# Antibody mutations at the sheet and tail of ThiS

The starting antibody Fv covered two neighbouring surfaces of the thiamine biosynthesis protein ThiS: a β-sheet face with its adjoining loops, and the extended C-terminal tail. All structures were computed, and each effect on binding was judged from a model of the interface rather than measured.

Target: MIKLRILNETGHTQLMVTAEEIQEQIETHPTHWVFIDGEMVAREEITEINWETVESVDLTPAIVGGSL

Starting design: VH: EVQLVESGPALVKPTQTLTLTCSFSGFSLDADRTRVSWIRQPPGKALEWLALILFIQGSDYITYSSSLKTRLTISKDTSKSQVVLTMTNMDPVDTATYYCARTVYDPDDPDRIDNLWGRGTLVTVSS VL: QPVLTQPPSASGTPGQRVTISCSGSSSDTDWGDVSWYQQVPGTAPKLLIYGDSNRPSGVPDRFSGSKSATSASLAISGLQSEDEADYYCAARESPTILRWVFGGGTKLTVL

The predicted pose of the binder on its target:
């Protein structure tokens, strides 16, 4: 089981889910940034993830920062 | 007054690991949507973004330059008001001025952006 | 791996309007979050424009930014001698990736 956090404008939803459920949530949130164990992962790299080693995934809205 | 100061060695030998510290004063590290980036600039050349650490809703998030990510580690020490960058296997081409920069941005208030850079610290990589 | 292309130099006379372009290489990615930085030689960069067209507090309104689908532009009206500096654009690599790339920089000379 993996901890999933989905952030929104006012807070977040936290669930304990399977690796298959994580990948479904990534697909249903196509505009969110994906962080695996706190580190950004590009969506094309998701197929390379060893899910057995993953403790947490965070989906954050693509926050328009405007600058670095 | 908010200030950022980079510190670290001025001279590093090839293959050594560089550790740079960005020290902050005048603000809280737990402010939501605070991000700290590291940027470098080789003498006479363009700016190059290296990494950032972003704080959102009680959690830190990290991203690295794709070309350098195997050599970089960024971390935050809240108790010391510091952000630390480590870069392994230094080479003469890594000679540059290294900057840290802080941005706090609220998308609901477009007049409320704080972007501040440190003065930079020159790191020379030479035998 | 987007490349942001800027002209290597630009020039103008005091009082004139100068534009500096920033062109992305990606055609199908909605690249944005363009920011512009001024760097006076020997100093750290300073943010001029963020979020394509917004000015931070303290930046004069003679600096303006704009973005089209294929390029971004920094405009400086009422050019002054102290505007002589290097100018950099930066943008995210893609809409879903929080990584930044800089343009190569433009050296602005005030004649």
């Amino acid at each position: 089981m993996i901890k999933l956090r989905i952030l929104n404008e006012t807070g977040h939803t936290q669930l304990m889910v399977t690796a298959e459920e994580i990948q479904e949530q990534i697909e249903t949130h196509p505009t969110h940034w994906v962080f695996i164990d706190g580190e950004m992962v590009a969506r094309e790299e998701i197929t390379e993830i060893n899910w057995e080693t993953v403790e947490s995934v965070d989906l954050t809205p693509a926050i328009v920062g405007g600058s670095l | 007054e908010v200030q950022l100061v980079e510190s670290g060695p001025a001279l590093v030998k090839p293959t050594q690991t560089l550790t740079l510290t960005c020290s902050f004063s005048g603000f809280s590290l737990d402010a939501d949507r605070t991000r700290v980036s590291w940027i470098r600039q080789p003498p006479g050349k363009a700016l190059e973004w290296l990494a950032l650490i972003l704080f959102i809703q009680g959690s830190d998030y990290i991203t690295y330059s794709s070309s350098l990510k195997t050599r970089l580690t960024i971390s935050k020490d809240t108790s010391k008001s510091q952000v630390v960058l480590t870069m392994t296997n230094m080479d003469p081409v890594d000679t540059a001025t290294y900057y840290c920069a802080r941005t706090v941005y609220d998308p609901d208030d477009p007049d409320r952006i704080d972007n501040l850079w440190g003065r930079g610290t020159l790191v020379t990589v030479s035998s | 791996q987007p490349v942001l292309t800027q002209p290597p130099s630009a020039s103008g006379t005091p009082g004139q309007r100068v534009t500096i372009s920033c062109s992305g290489s990606s055609s199908d990615t909605d690249w944005g979050d363009v920011s512009w930085y001024q760097q006076v030689p020997g100093t750290a960069p300073k943010l001029l424009i963020y979020g394509d067209s917004n000015r931070p507090s303290g930046v004069p309104d003679r600096f303006s930014g704009s973005k089209s689908a294929t390029s971004a532009s920094l405009a400086i009206s009422g050019l002054q001698s102290e505007d002589e500096a290097d100018y950099y654009c930066a943008a995210r690599e893609s809409p879903t990736i929080l990584r930044w790339v800089f343009g190569g920089g433009t050296k602005l000379t005030v004649l």

Numbering runs sequentially along each chain, without an antibody numbering scheme. Antibody residues are labelled heavy-chain or light-chain, and unlabelled residues belong to ThiS. Each trial was compared with the incumbent, the best design up to that point.

## Trial 1: Heavy-chain Y to V at position 61; light-chain D to I at 33 and V to H at 34

Heavy-chain Y61, in CDR-H2, lay against F35, D58 and T60 and hydrogen-bonded to D58. In CDR-L1, light-chain D33 rested on G66, which light-chain V34 only grazed. Predicted affinity was far lower, and the complex could not be modelled reliably. Valine may have been too small to cover the sheet, though any of the mutations could have been responsible.

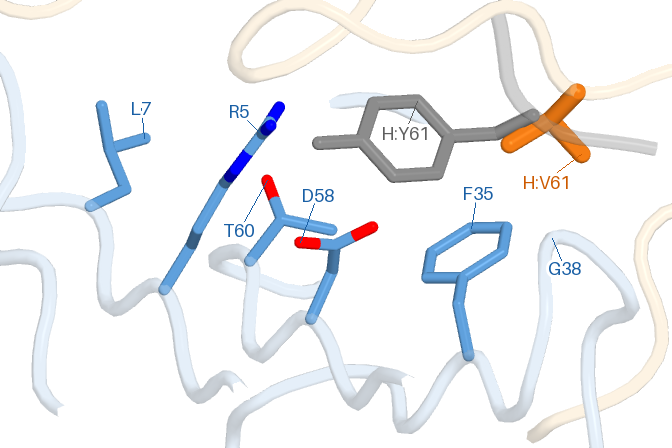
Heavy-chain Y to V at position 61 near F35, D58 and T60, with the old side chain gray, the new one orange and target residues blue. Dashes in these pictures mark polar contacts in a single prediction; some don't hold up in repeat predictions, and the text doesn't count them.

## Trial 2: Heavy-chain R to E at position 33 and L to G at 54; light-chain L to M at 98

Heavy-chain R33 touched I63, heavy-chain L54 had no steady partner, and light-chain L98 sat against W33 and M40. The combination was predicted to diminish binding severely. With no dependable pose, the charge reversal, the more flexible backbone and the methionine remained competing explanations.

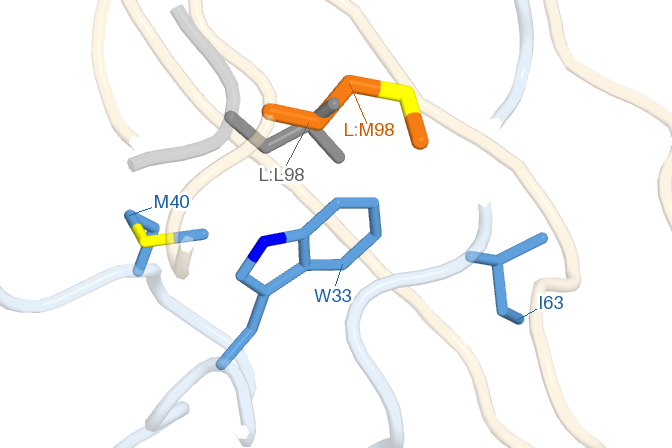
Light-chain L to M at position 98, overlaid on the earlier pose, with W33, M40 and I63.

## Trial 3: Heavy-chain Y to W at position 105; light-chain D to H at 33 and P to I at 95

Heavy-chain Y105, in CDR-H3, covered V64 and G65, and light-chain D33 met G66. The backbone of light-chain P95 hydrogen-bonded to W33. These mutations were predicted to be harmless, and the incumbent stayed. Tryptophan kept V64, histidine kept G66, and isoleucine preserved the backbone bond, which evidently did not require proline.

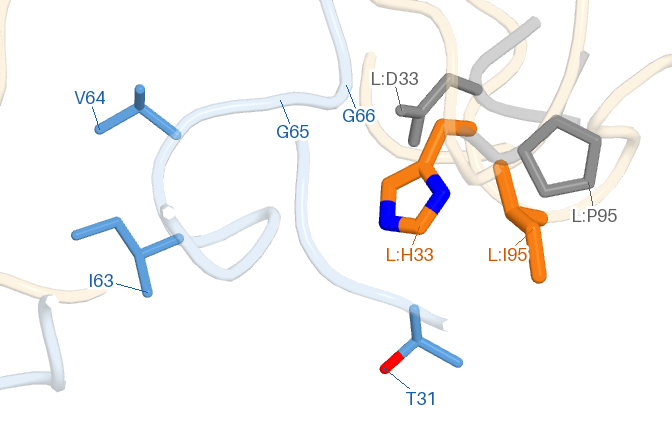
Light-chain D to H at position 33 and P to I at 95, with T31, V64, G65 and G66.

## Trial 4: Heavy-chain Y to L at position 61; light-chain L to I at 98

Heavy-chain Y61 spanned F35, D58 and T60, while light-chain L98, in CDR-L3, contacted W33 and M40. The modelled interface deteriorated sharply. Leucine kept the tyrosine's neighbours but lost its hydrogen bond, and isoleucine additionally reached F35. Keeping the same neighbours was not enough, perhaps because a branched side chain fitted the sheet less well than a flat ring.

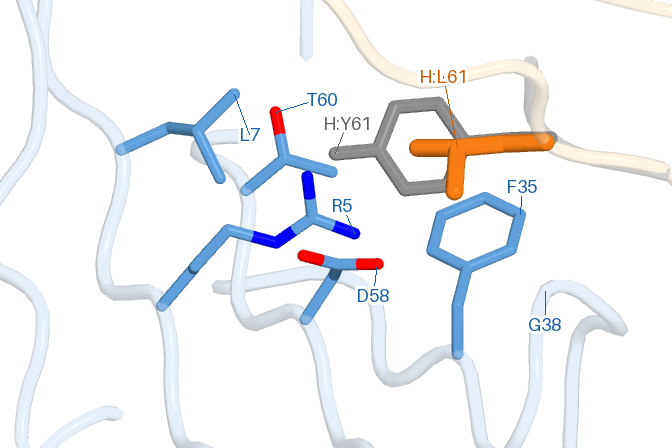
Heavy-chain Y to L at position 61, with F35, D58 and T60.

## Trial 5: Light-chain D to I at position 33, G to Q at 51 and L to R at 98

Light-chain D33 and G51 both met G66, the glycine through a backbone-to-backbone hydrogen bond. Light-chain L98 leaned on W33 and M40. The set was predicted to be very harmful, and no reliable pose emerged. Placing a charge against that hydrophobic patch was one plausible cause.

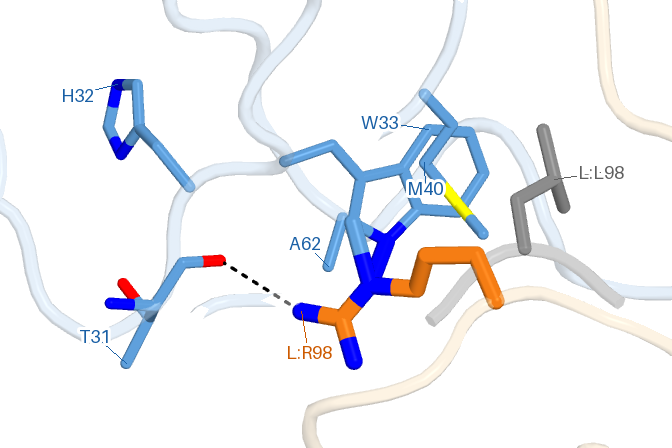
Light-chain L to R at position 98, with W33, M40 and A62.

## Trial 6: Heavy-chain Y to F at position 61 and T to S at 103; light-chain Y to A at 50

Heavy-chain Y61 offered D58 its hydroxyl, heavy-chain T103 brushed S67 and L68, and light-chain Y50 lay on G66. Predicted affinity was essentially unchanged. Phenylalanine contacted F35, G38 and D58 without the hydrogen bond, serine bonded to the L68 backbone, and alanine still met G66. This suggested that the ring at heavy-chain 61 mattered more than its hydroxyl, although the other mutations may have compensated.

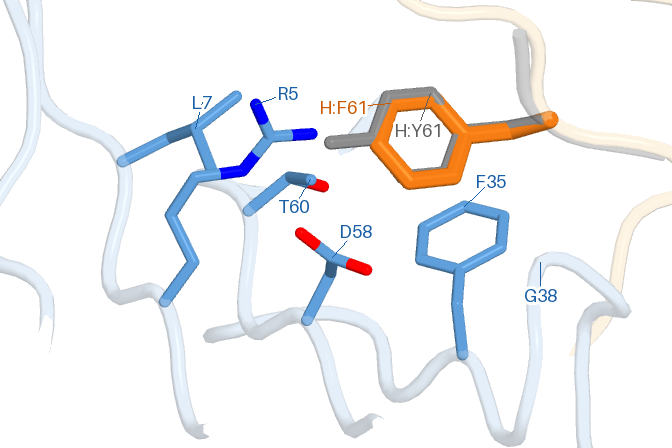
Heavy-chain Y to F at position 61, with F35, G38, D58 and T60.

## Trial 7: Heavy-chain Y to S at position 61; light-chain D to W at 33

Heavy-chain Y61 covered the sheet around F35, and light-chain D33 bordered G66. The pair was predicted to diminish binding greatly, leaving the pose uncertain. Serine offered a hydroxyl without a ring, so the result fitted an aromatic requirement, but tryptophan might also have crowded the tail.

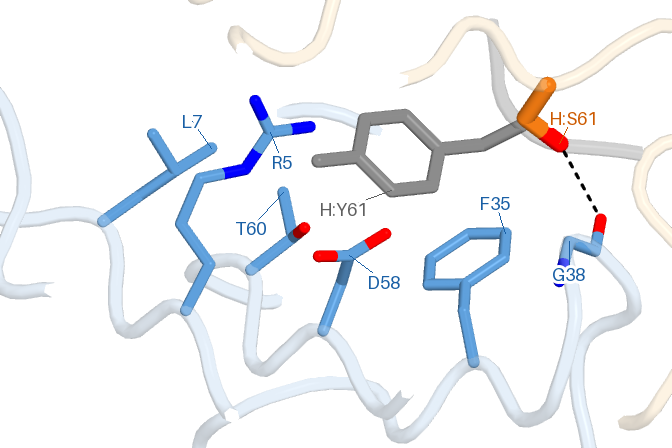
Heavy-chain Y to S at position 61, with F35, D58 and T60.

## Trial 8: Light-chain D to K at position 33, G to Q at 51 and I to V at 97

Light-chain D33 and G51 flanked G66, and light-chain I97 touched A42. The modelled interface held steady. Lysine barely reached G66, glutamine kept the backbone bond and rested against G66, and valine retained A42. Since glutamine was tolerated here, it was unlikely to explain trial 5 alone.

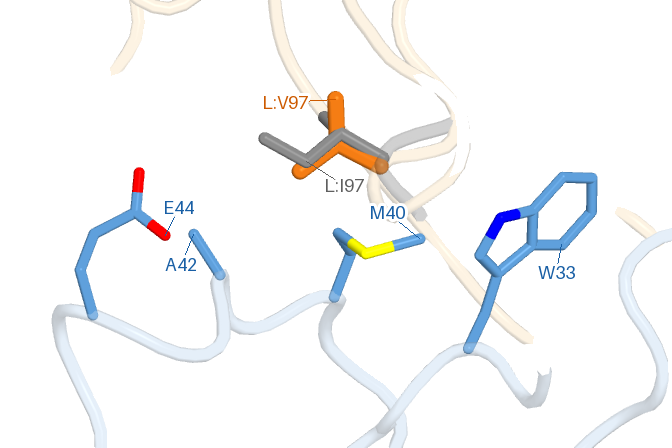
Light-chain I to V at position 97, with M40, A42 and E44.

## Trial 9: Heavy-chain I to L at position 56 and Y to H at 105; light-chain R to D at 92

Heavy-chain I56 contacted L7, heavy-chain Y105 covered V64 and G65, and light-chain R92 lay against W33. Predicted affinity hardly moved. Leucine extended its reach to T60 and I63, whereas histidine and aspartate had no steady partners. Either the lost contacts were minor or the added packing offset them.

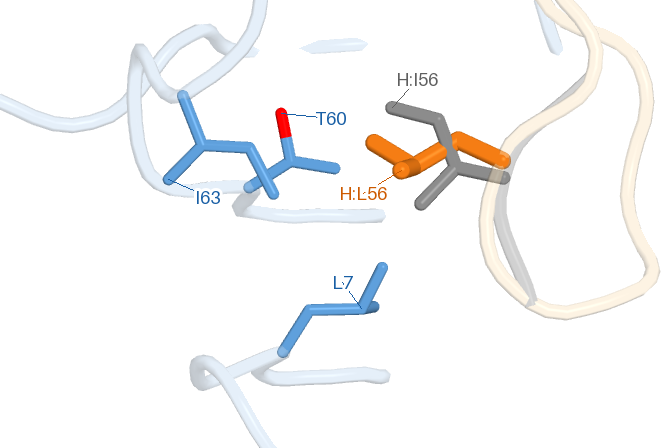
Heavy-chain I to L at position 56, with L7, T60 and I63.

## Trial 10: Heavy-chain S to G at position 59; light-chain G to L at 51

Heavy-chain S59 hydrogen-bonded to R5, and light-chain G51 to the G66 backbone. Predicted affinity was much lower, with no trustworthy pose. Glycine removed the hydroxyl and may have loosened CDR-H2, though leucine beside the tail could also have contributed.

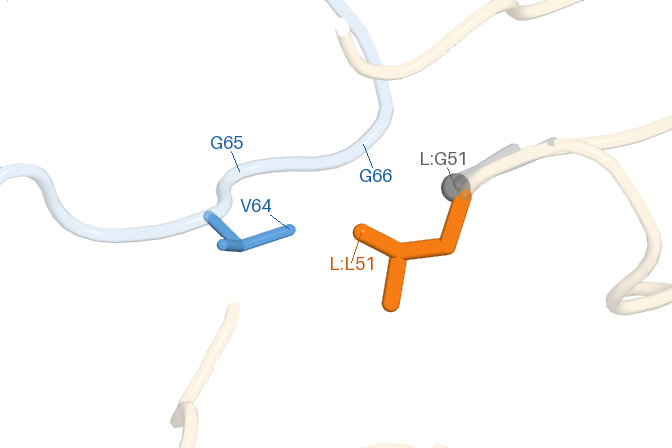
Light-chain G to L at position 51, overlaid on the earlier pose, with V64, G65 and G66.

## Trial 11: Heavy-chain R to K at position 35 and I to L at 56; light-chain L to I at 98

Heavy-chain R35, in CDR-H1, bonded to the S67 backbone and touched L68. Heavy-chain I56 met L7, and light-chain L98 met W33 and M40. Together the mutations were predicted to boost binding, and all were carried into a new incumbent.

Lysine kept the arginine's contacts and added a bond to the V64 backbone, leucine added T60, and isoleucine added F35. Heavy-chain Y105 and light-chain R92 also gained bonds to the tail backbone, and heavy-chain K69 formed a salt bridge with E39. Fuller sheet coverage and a better-held tail may both have helped. The same isoleucine had appeared in trial 4, which pointed to heavy-chain 61 as the likelier problem there.

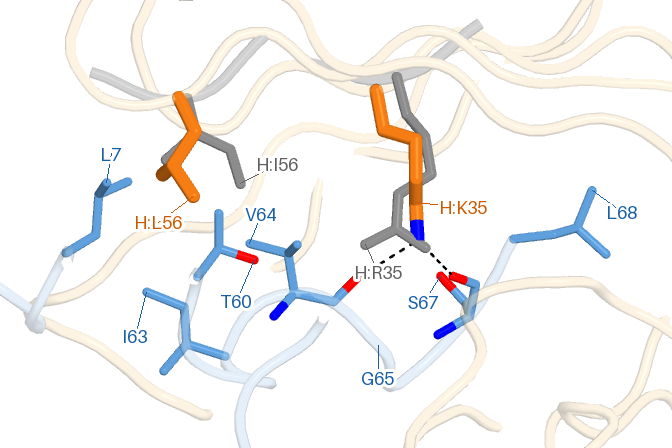
Heavy-chain R to K at position 35 and I to L at 56, with L7, T60, V64, S67 and L68.

## Trial 12: Heavy-chain R to M at position 33; light-chain G to H at 51 and A to L at 90

In the new incumbent, heavy-chain R33 bonded to the E9 backbone and touched V64. Light-chain G51 bonded to G66, and light-chain A90 grazed L68. The modelled interface deteriorated markedly. Methionine contacted only I63, histidine lost the G66 bond, and leucine pressed against L68. New hydrogen bonds formed elsewhere along the tail, but contacts with T60 and M40 were lost, so added bulk may have shifted the fit.

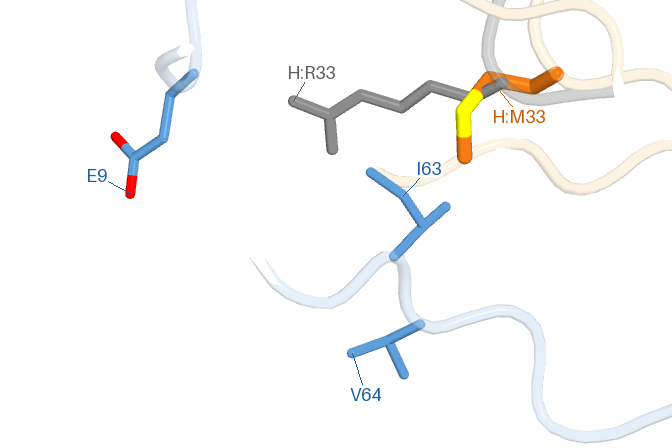
Heavy-chain R to M at position 33, with E9, I63 and V64.

## Trial 13: Heavy-chain S to G at position 59; light-chain S to A at 35

Heavy-chain S59 bonded to R5, and light-chain S35 sat against S67. Removing both hydroxyls was predicted to be highly harmful, and the pose was unresolved. This glycine had now accompanied large predicted losses with different partners, which implicated it without isolating it.

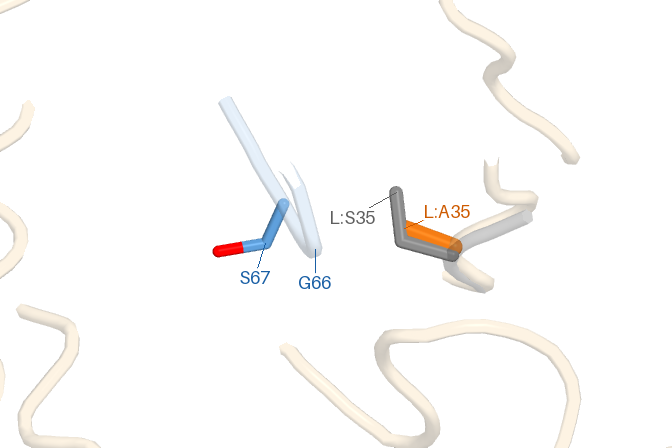
Light-chain S to A at position 35, overlaid on the earlier pose, with G66 and S67.

## Trial 14: Light-chain T to V at position 96 and I to F at 98

Light-chain T96 touched R43, and light-chain I98 lay across W33, F35 and M40. Predicted affinity was lower. Valine met T31 instead of R43, phenylalanine lost M40, and heavy-chain contacts with T60, S67 and L68 fell away. The larger ring or the loss of threonine's hydroxyl may have displaced CDR-L3.

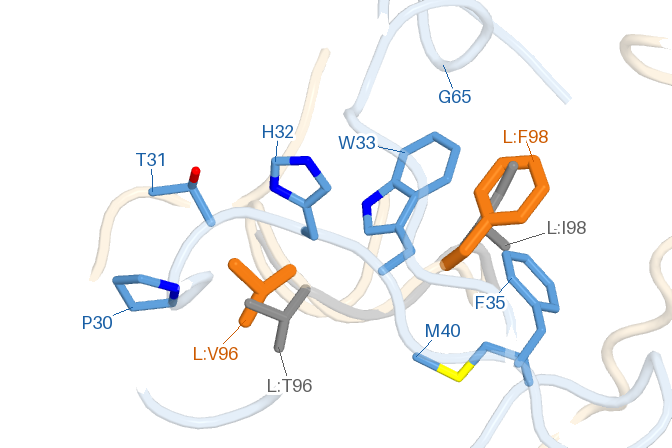
Light-chain T to V at position 96 and I to F at 98, with T31, W33, F35 and M40.

## Trial 15: Heavy-chain K to E at position 35; light-chain I to T at 97

Heavy-chain K35 bonded to the V64 and S67 backbones and touched L68, while light-chain I97 contacted M40 and A42. The modelled interface improved, and this variant became the incumbent.

Glutamate only skimmed S67, and threonine kept M40. Heavy-chain T103 now hydrogen-bonded to both the backbone and side chain of S67, and heavy-chain L54 reached I63, while heavy-chain R33 lost E9 and V64. The mutated residues' own contacts did not explain the gain, which may have come from the tail settling differently.

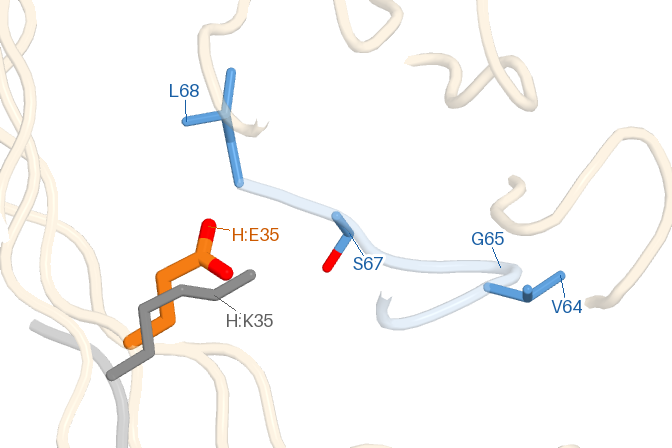
Heavy-chain K to E at position 35, with V64, G65, S67 and L68.

## Trial 16: Heavy-chain L to I at position 54; light-chain Y to F at 50

Heavy-chain L54 rested on I63, and light-chain Y50 lightly brushed G65, G66 and S67. The mutations were predicted to be harmless but brought no gain. Isoleucine drew back from I63, which heavy-chain R33 picked up, and phenylalanine remained as peripheral as tyrosine. Both positions appeared to tolerate conservative changes.

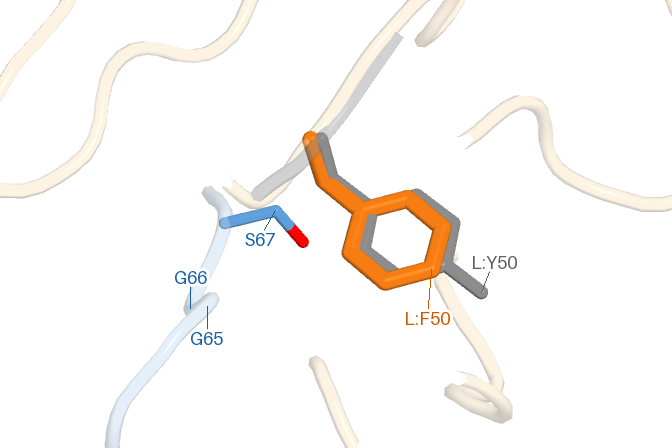
Light-chain Y to F at position 50, with G65, G66 and S67.

## The final design and the target's preferences

The best design came from trial 15, with a confidently modelled interface and predicted affinity far higher than at the start. It carried heavy-chain R to E at position 35 and I to L at 56, plus light-chain I to T at 97 and L to I at 98.

Final design: VH: EVQLVESGPALVKPTQTLTLTCSFSGFSLDADRTEVSWIRQPPGKALEWLALILFLQGSDYITYSSSLKTRLTISKDTSKSQVVLTMTNMDPVDTATYYCARTVYDPDDPDRIDNLWGRGTLVTVSS VL: QPVLTQPPSASGTPGQRVTISCSGSSSDTDWGDVSWYQQVPGTAPKLLIYGDSNRPSGVPDRFSGSKSATSASLAISGLQSEDEADYYCAARESPTTIRWVFGGGTKLTVL

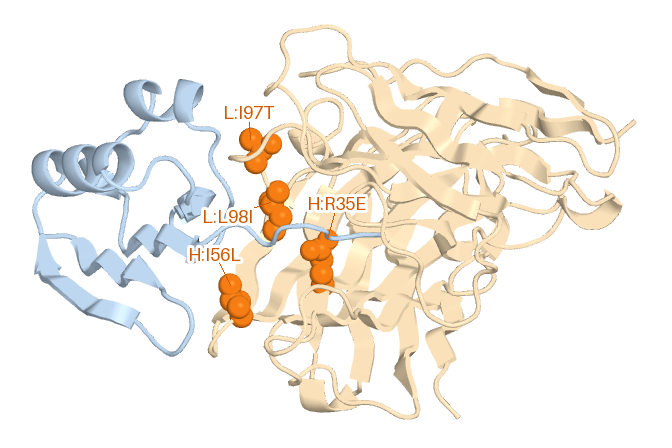
The final complex, with ThiS pale blue, the antibody pale orange and side chains that differ from the start as orange spheres.

On the sheet, the predictions favored an aromatic ring at heavy-chain 61 over F35 and D58, serine at heavy-chain 59 beside R5, and medium-sized aliphatic residues at heavy-chain 56 (against L7 and T60) and light-chain 98 (against W33, F35 and M40). Heavy-chain I62 paired its backbone with G38 and M40 in both the starting and final designs.

Along the tail, the favored model used hydrogen bonds from heavy-chain T103, Y105 and N115. It enclosed L68 with hydrophobic residues, including heavy-chain I39 and W117 and light-chain Y37, W100 and F102. These enclosing residues were never varied, and heavy-chain 35 did not need a positive charge.

The predictions argued against non-aromatic residues at heavy-chain 61 and glycine at heavy-chain 59. They also suggested caution with replacing heavy-chain R33, placing isoleucine or tryptophan at light-chain 33, and moving away from leucine or isoleucine at light-chain 98. Because every trial combined mutations, these preferences remained inferences.